Student: Which surface of the target does the binder cover? The target is a YlxR family protein from Clostridia: MCVACRQMKEKKELIKVTKPKEGPIQIDETGKLPGRGAYVCKNPDCVKKAKKARGFERAFKCALPEDLYEKLDEVAKDG

The starting binder is an antibody Fv: VH: QVQLVQSGAEVKKPGSSVKVSCKASGGIFSVSAISWVRQAPGQGLEWMGGIIVQYGTANYAQKFQGRVTITADESTSTAYMELSSLRSEDTAVYYCARGALSGFGGGHPLKVWGQGTLVTVSS VL: AIRMTQSPSSVSASVGDRVTITCRASQGISDDLAWYQQKPGRAPKLLISTASKLQSGVPSRFSGGGSGRGFTLTISSLQLEDFATYYCQQTYSSPSTFGQGTKVEIK

Structure prediction before any mutation:
């Protein structure tokens, strides 16, 4: 489910972000990093909505790496 | 806008090594999947390997396993491909190319390409 | 590794012709297929990703289709600037692989 639009999407339509037990919150390219996962559409509009609503901050209940939303925007634009 | 600029042409002797650089500008380098693709004269495209920059993890085509090393330096936004034990059959244009992360472990369509680096292997 | 086979190896055609190039995968790859155009002395250019998604700036006469193991690239009305070599690439799994190429030549 996208943290912005709340729609259920196929995995290929989503970007996964993982909060691992050890290490930084990061984009999970393989989908296999152990930890808590959250998702946003591969859509620049959904990434902007997620940033504005602090969707990943709420999902993970913590502060994010400084450039996470910028990285997400980059990946969404390439989709 | 992402651009990739490669190092210049090289002439090498058989048995030596070559290291080609690929400097990225624009975009966010850490979320890049950088592939290396070569093309011998008059031949098709051949995928050699690639690196997911944020993981630092490289994968190689079996043909090149053991001879190729792909690395990335985030501080300079530069990827490298080193090919060792060069043979005349390694004469080719070597391209770097960039795709964004897929988010689920697929391959990556190569949207941005470097200009190519001619490596000539001759005695 | 997944083998990609293109056919034909070359095609001789005239401006205005409809050209279809086929790419077959040695196993199912869903829709994870890209098409590239390459002109002599130039880097390849991405035309289509995910089998049918036309890239920005690519003319609408280019279209892609197929899924699973069989894929096509179609140029509906060939233009002078379309004479080039075309490659398919599976983007399904690492190691990624290209087809051997199809050269489209002036008749």
């Amino acid at each position: 489910m996208c943290v912005a639009c709340r729609q259920m999407k196929e995995k290929k339509e989503l970007i996964k972000v993982t909060k691992p037990k050890e290490g930084p919150i990061q984009i999970d390219e393989t989908g296999k990093l152990p930890g808590r996962g959250a998702y946003v559409c591969k859509n620049p509009d959904c990434v902007k909505k997620a940033k504005k609503a602090r969707g990943f901050e709420r999902a993970f209940k913590c502060a994010l790496p400084e450039d996470l939303y910028e990285k997400l925007d980059e990946v969404a634009k390439d989709g | 806008q992402v651009q990739l600029v490669q190092s210049g042409a090289e002439v090498k002797k058989p048995g030596s090594s070559v290291k080609v650089s690929c400097k990225a500008s624009g975009g966010i380098f850490s979320v890049s999947a950088i592939s290396w693709v070569r093309q011998a004269p008059g031949q098709g495209l051949e995928w050699m390997g690639g690196i997911i920059v944020q993981y630092g993890t490289a994968n190689y085509a079996q043909k090149f396993q053991g001879r190729v090393t792909i690395t990335a330096d985030e501080s300079t936004s530069t990827a490298y491909m080193e090919l060792s034990s060069l043979r005349s059959e390694d004469t080719a244009v070597y391209y770097c190319a960039r795709g964004a992360l897929s988010g689920f472990g697929g391959g990556h369509p190569l949207k941005v390409w470097g200009q190519g680096t001619l490596v000539t292997v001759s005695s | 590794a997944i083998r990609m086979t293109q056919s034909p190896s070359s095609v001789s055609a005239s401006v205005g012709d409809r050209v279809t190039i086929t790419c077959r995968a040695s196993q199912g790859i869903s829709d994870d297929l890209a098409w590239y155009q390459q002109k002599p002395g130039r880097a390849p250019k991405l035309l289509i990703s995910t089998a049918s998604k036309l890239q920005s700036g690519v003319p609408s006469r280019f279209s892609g289709g197929g899924s699973g193991r069989g894929f096509t690239l179609t140029i509906s009305s060939l233009q002078l600037e379309d004479f080039a070599t075309y490659y398919c690439q599976q983007t399904y799994s690492s190691p990624s692989t290209f087809g051997q190429g199809t050269k489209v030549e002036i008749k």

Tutor: It covers the loop around E29, a neighbouring patch including K11, K12 and Y39, and a helical face from E70 to D78. Target residues have no prefix; H: and L: mark the heavy and light chains, each numbered sequentially. All structures and binding changes here are computational predictions, not observations. Each round is compared with the parent, the best design so far.

Student: What does A to R at position H:100, in CDR-H3, do?

Tutor: Predicted affinity rises, making this the parent. Alanine rests against D78; arginine keeps that contact and reaches the K77 backbone with a hydrogen bond. A long, positive side chain plausibly suits this acid-bearing helix, although H:R98 loses its salt bridge to D78.

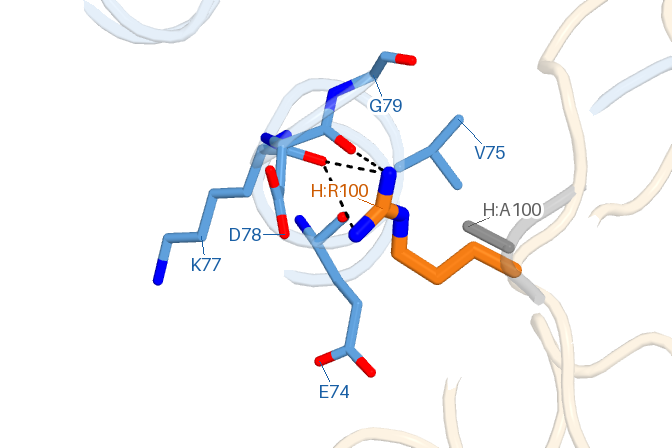
A to R at position H:100 near E74, K77 and D78, with the old side chain gray, the new orange and target residues blue. The close-ups each come from a single predicted structure, whose polar contacts are dashed; the description keeps to bonds found in a majority of the models.

Student: And R to V at position H:100, L to G at H:101 and S to F at H:102?

Tutor: Predicted affinity is far lower. The parent uses these residues to engage K77, D78, E29 and K42. The variant cannot be placed reliably, so there are no new contacts to interpret, and no single substitution can be blamed.

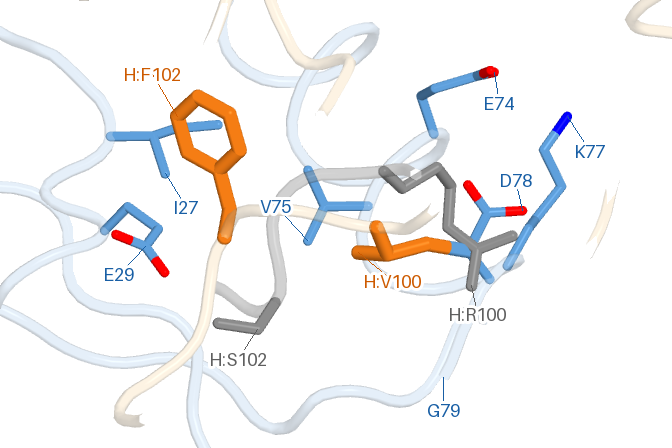
S to F at position H:102 and R to V at H:100, with E29, K77 and D78.

Student: What about F to W at position H:104 with H to R at H:108, both in CDR-H3?

Tutor: The pair is expected to hurt. Tryptophan keeps phenylalanine's contacts with K11, K16 and Y39, and arginine replaces histidine's hydrogen bond to E29 with a salt bridge. However, H:G103 loses its backbone bonds to K16 and E29, and H:R100 lets go of K77, which may outweigh the gains.

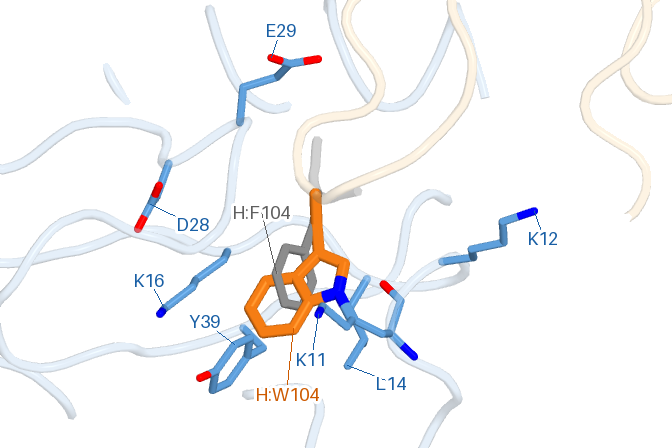
F to W at position H:104, beside K11, K16 and Y39.

Student: Suppose F to W at position H:104 comes with Q to M at H:54 and S to G at H:102?

Tutor: This is expected to be a stronger binder, and becomes the parent. Tryptophan, whose ring has an NH that phenylalanine lacks, now hydrogen-bonds to the K11 and L14 backbone. In CDR-H2, methionine trades glutamine's backbone bond to I27 for nonpolar contact. Glycine gives up serine's side-chain bond to E29 but keeps the backbone bonds to E29 and K42. It may let the loop settle around tryptophan, but the credit belongs to the set.

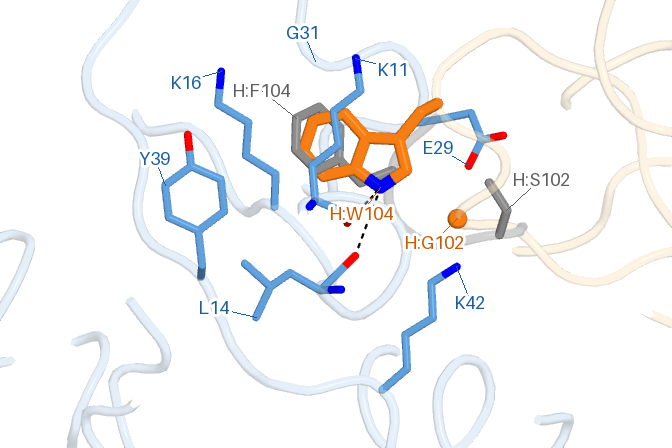
F to W at position H:104 and S to G at H:102, with K11, L14, E29 and K42.

Student: How does A to V at position H:33, in CDR-H1, fare?

Tutor: Predicted affinity is essentially unchanged, so the parent stays. Neither residue holds a lasting target contact, and new backbone bonds from H:W104 and H:G105 to E29 bring no clear benefit.

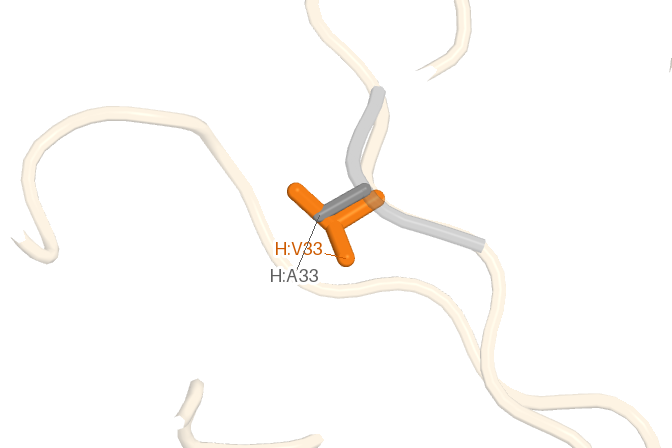
A to V at position H:33, with no target residue close enough to draw.

Student: And I to L at position H:52, in CDR-H2?

Tutor: It is expected to help, and is carried forward. Both isomers only graze E29. H:W104 gains a backbone bond to E29, but that also appears in the previous round without benefit, so the contacts leave this gain unexplained.

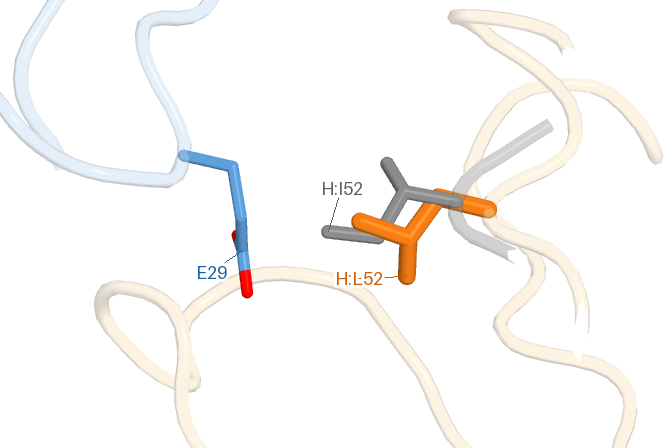
I to L at position H:52, near E29.

Student: What follows from S to E at position H:30, L to Y at H:52 and L to I at H:101?

Tutor: Predicted affinity falls. In CDR-H1, glutamate forms a salt bridge with K71, which serine only brushes. Tyrosine presses against E29, while isoleucine contacts I27 and V75 instead of E29. Meanwhile, H:H108 loses its hydrogen bond to E29. Disturbance around that glutamate may cost more than the new bridge provides.

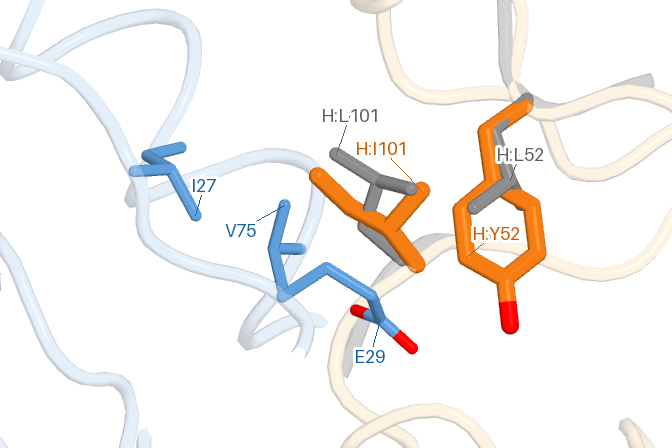
L to I at position H:101 and L to Y at H:52, with I27, E29 and V75.

Student: How about W to I at position H:104 with S to Y at L:30, in CDR-L1?

Tutor: The result is expected to be a much weaker binder. Isoleucine still lies against K11 and K16, but its side chain cannot hydrogen-bond to the K11 and L14 backbone. Tyrosine drops serine's bond to K12, and backbone bonds from H:G102 to K42 and H:G103 to E29 also disappear. Either substitution could contribute.

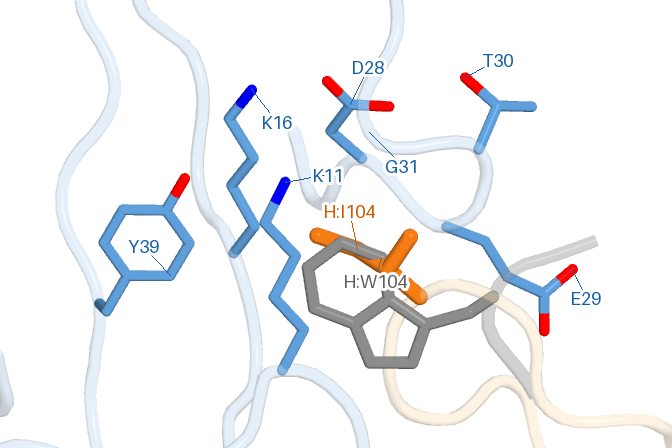
W to I at position H:104, with K11, K16, T30 and G31.

Student: What do Y to R at position H:55, in CDR-H2, and L to H at H:101 give?

Tutor: Predicted affinity falls sharply. In the parent, tyrosine hydrogen-bonds to the I27 and E29 backbone, and both it and leucine lean on E29. The variant has no dependable placement, so the cause is uncertain, but offering positive charge to this acidic loop is apparently not enough.

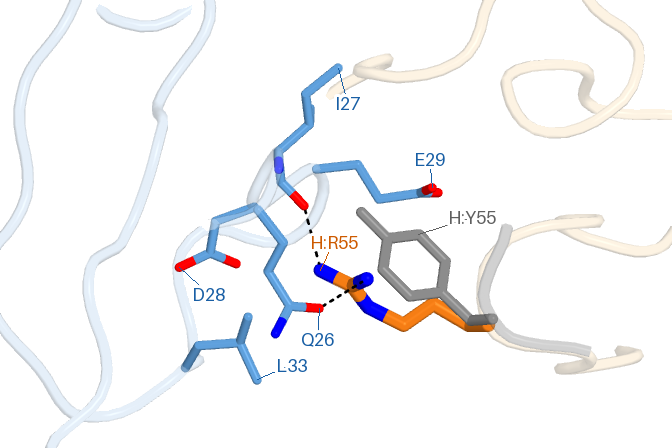
Y to R at position H:55, near I27, D28 and E29.

Student: What about G to P at position H:103 alone?

Tutor: That is expected to hurt badly. Glycine's backbone bonds to E29, whereas proline contacts K12 and K42 instead, and H:G102 loses its bond to K42. Proline has no backbone NH and restricts the chain's shape, either of which could spoil this part of CDR-H3.

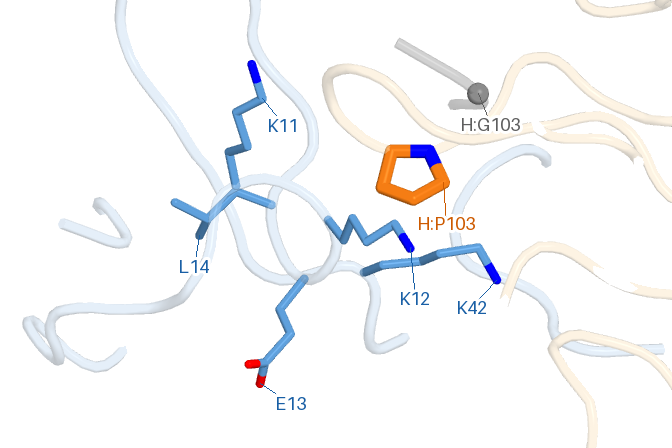
G to P at position H:103 near K12 and K42, with the old binder laid onto the new pose.

Student: And next door, G to H at position H:102?

Tutor: Predicted affinity is much lower. Histidine keeps glycine's backbone bonds, adds contact with I15 and E29, and hydrogen-bonds to the K16 and D28 backbone, while H:W104 loses a bond to E29. These contacts hardly explain such a drop. Crowding is a reasonable guess, since phenylalanine here also belongs to a poorly faring design.

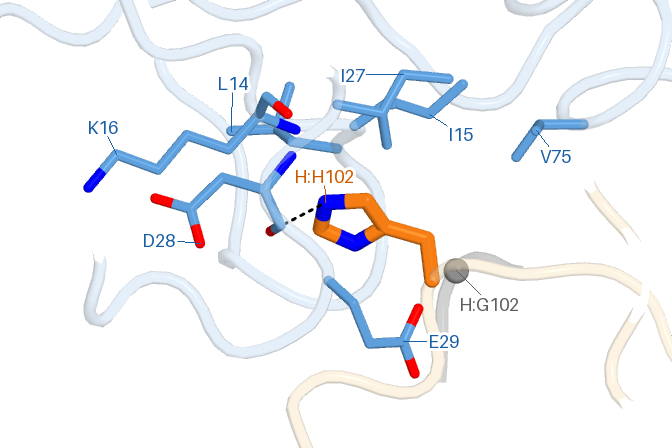
G to H at position H:102, among I15, K16, D28 and E29.

Student: How does S to R at position H:30 turn out?

Tutor: Predicted affinity falls steeply. Unlike serine, arginine forms a salt bridge with E74, but it also brings positive charge close to K71. The binder shifts, and H:I28 loses its contacts with E70 and K71 and its backbone bond to E74. That displacement probably outweighs the bridge.

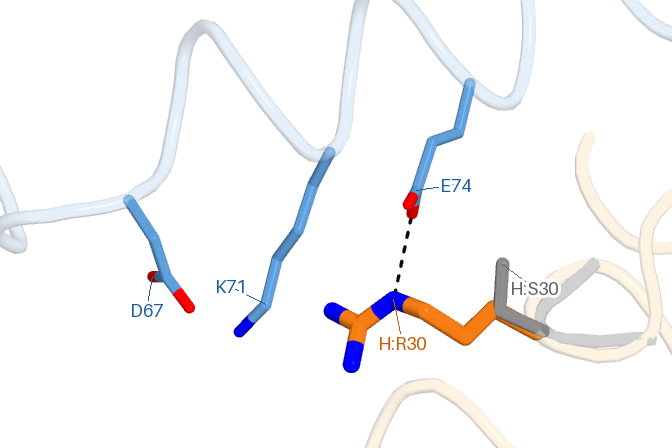
S to R at position H:30 near K71 and E74, with the old binder laid onto the new pose.

Student: And S to I at position H:30?

Tutor: This too is expected to be a far weaker binder. Serine's light touch on K71 gives way to a complex that cannot be modelled with confidence. Charge alone cannot explain this position: negative, positive and nonpolar replacements all appear in losing designs, suggesting that small size matters.

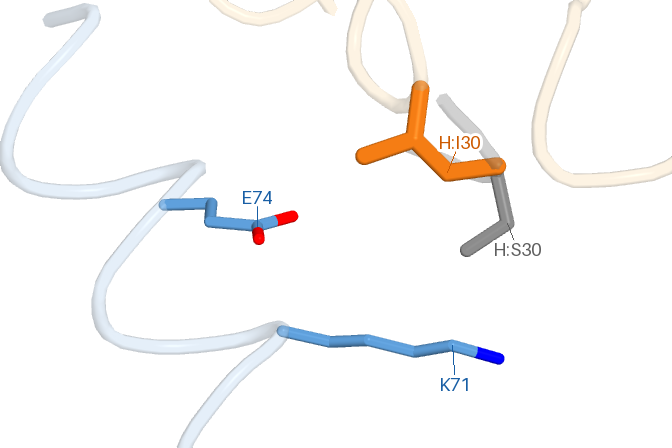
S to I at position H:30, near K71 and E74.

Student: What about S to L at position H:32, in CDR-H1, with P to V at L:95, in CDR-L3?

Tutor: Predicted affinity is higher, giving a new parent. Neither position contacts the target consistently, before or after. H:R98 switches its salt bridge from E74 to D78, and H:I28 and H:V31 loosen their hold on E74. Any benefit is presumably indirect, perhaps through loop shape.

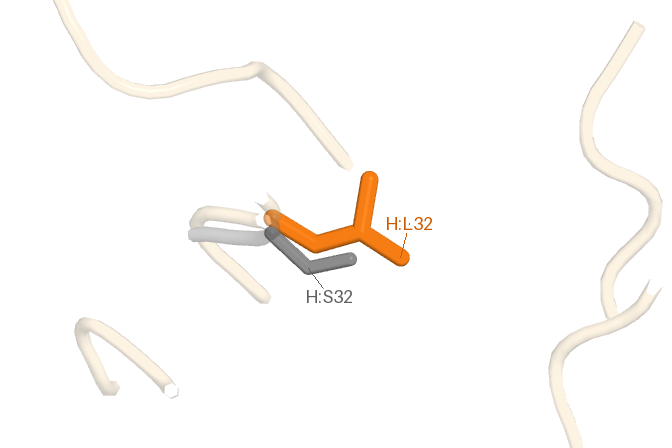
S to L at position H:32, with no target residue close enough to draw.

Student: What happens with Y to R at position H:55 and D to T at L:32?

Tutor: They are expected to hurt greatly. Arginine abandons tyrosine's bonds to the I27 and E29 backbone and rests against the target's L33. In CDR-L1, neutral threonine loses aspartate's salt bridge to K12. H:G102 and H:G103 also release E29. Both designs with this arginine fare badly, which suggests tyrosine matters, though neither isolates it.

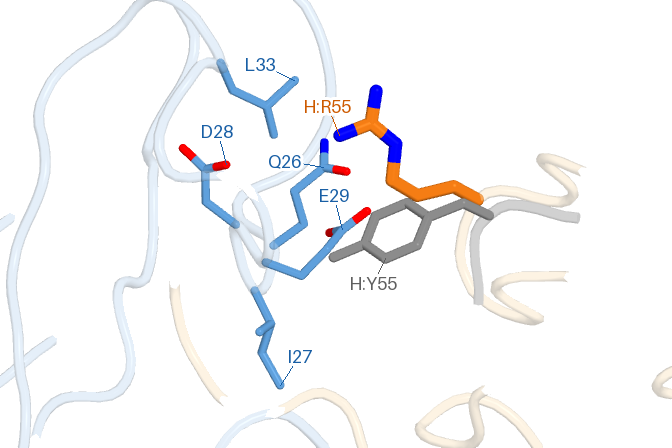
Y to R at position H:55, with I27, E29 and L33.

Student: And G to A at position H:107 with H to R at H:108?

Tutor: Predicted affinity rises, and both are kept. Position H:107 has no lasting target contact either way. Arginine gives up histidine's bond to E29 and sits near the like-charged K42, which looks unfavorable. Elsewhere, H:L101 gains contact with V75 and H:G105 bonds to E29, so a reseated loop may be responsible. The same arginine is in an earlier losing pair, so context seems to matter.

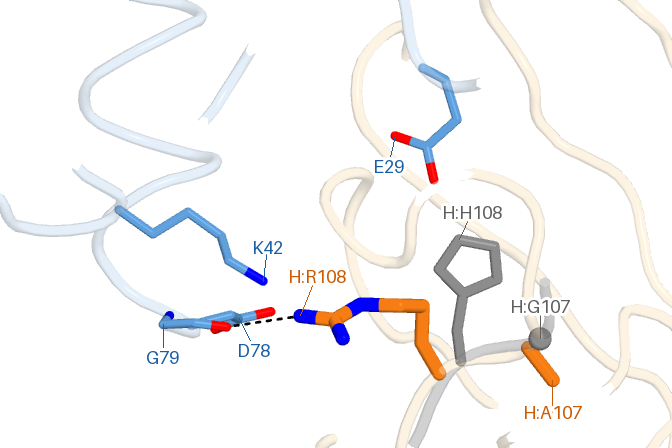
H to R at position H:108 and G to A at H:107, with E29, K42 and D78.

Student: What does T to K at position H:57, in CDR-H2, change?

Tutor: Predicted affinity stays about level, and the parent is retained. Neither side chain engages the target steadily, and a new contact between H:M54 and K71 makes no evident difference.

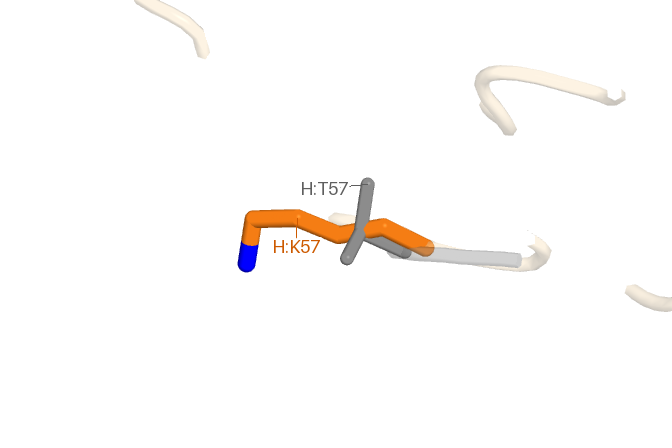
T to K at position H:57, with no target residue close enough to draw.

Student: How about G to Q at position H:103 with G to L at H:105?

Tutor: Predicted affinity is far lower. Glutamine keeps the backbone bond to E29, but leucine exchanges its own for contact with T30. H:R108 gains a salt bridge to E29, while H:R100 loses contact with E74 and H:L101 with V75. The loop probably needs glycine's compactness or flexibility to fit both surfaces.

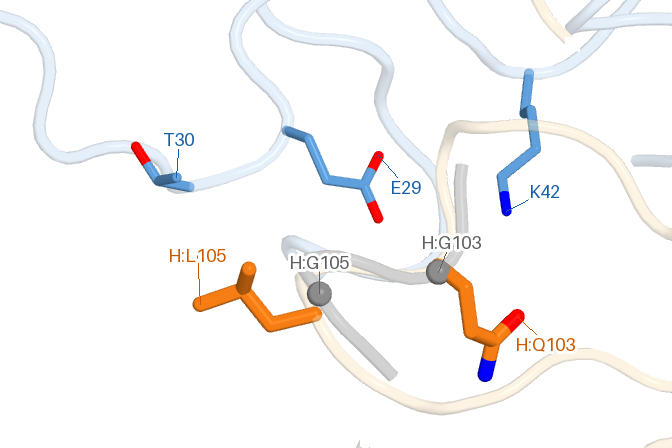
G to L at position H:105 and G to Q at H:103, with E29, T30 and K42.

Student: Which design comes out best overall?

Tutor: The one from the round that introduces H:A107 and H:R108. It also carries H:L32, H:L52, H:M54, H:R100, H:G102, H:W104 and L:V95. Its interface is modelled confidently, and its predicted affinity is far higher than at the start. Its sequence is: VH: QVQLVQSGAEVKKPGSSVKVSCKASGGIFSVLAISWVRQAPGQGLEWMGGILVMYGTANYAQKFQGRVTITADESTSTAYMELSSLRSEDTAVYYCARGRLGGWGGARPLKVWGQGTLVTVSS VL: AIRMTQSPSSVSASVGDRVTITCRASQGISDDLAWYQQKPGRAPKLLISTASKLQSGVPSRFSGGGSGRGFTLTISSLQLEDFATYYCQQTYSSVSTFGQGTKVEIK

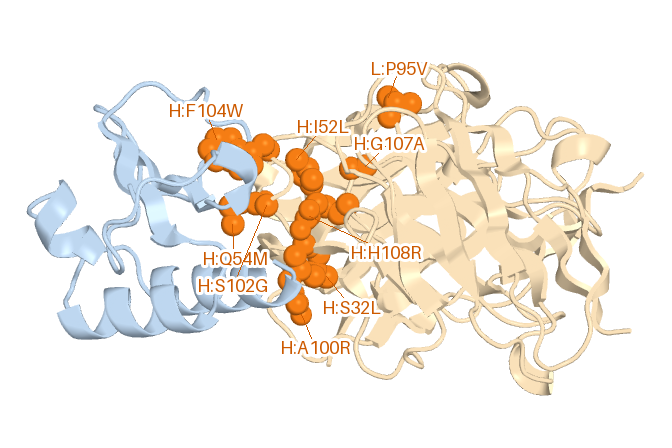
The whole final complex, with the target pale blue, the binder pale orange and side chains that differ from the start as orange spheres.

Student: So what does this target want from a binder?

Tutor: The predictions favor a glycine-rich CDR-H3, with H:G102, H:G103 and H:G105 offering backbone hydrogen bonds to E29. Beside them, H:W104 supplies a large aromatic ring against K11 and K16 that can also bond to the target's backbone. H:Y55 does similar double duty at I27 and E29, with nonpolar H:M54 against I27.

On the helix, they favor positive H:R98 at D78 and H:R100 at E74 and D78, supported by nonpolar H:I28, H:V31 and H:L101. K12 is met by acidic L:D31 and L:D32.

They disfavor bulk or proline among those glycines and larger residues at H:30. Replacing H:Y55 or H:W104 also looks risky, though that evidence comes from combined substitutions. An added salt bridge or extra contact is a poor guide when it comes at the expense of the existing fit.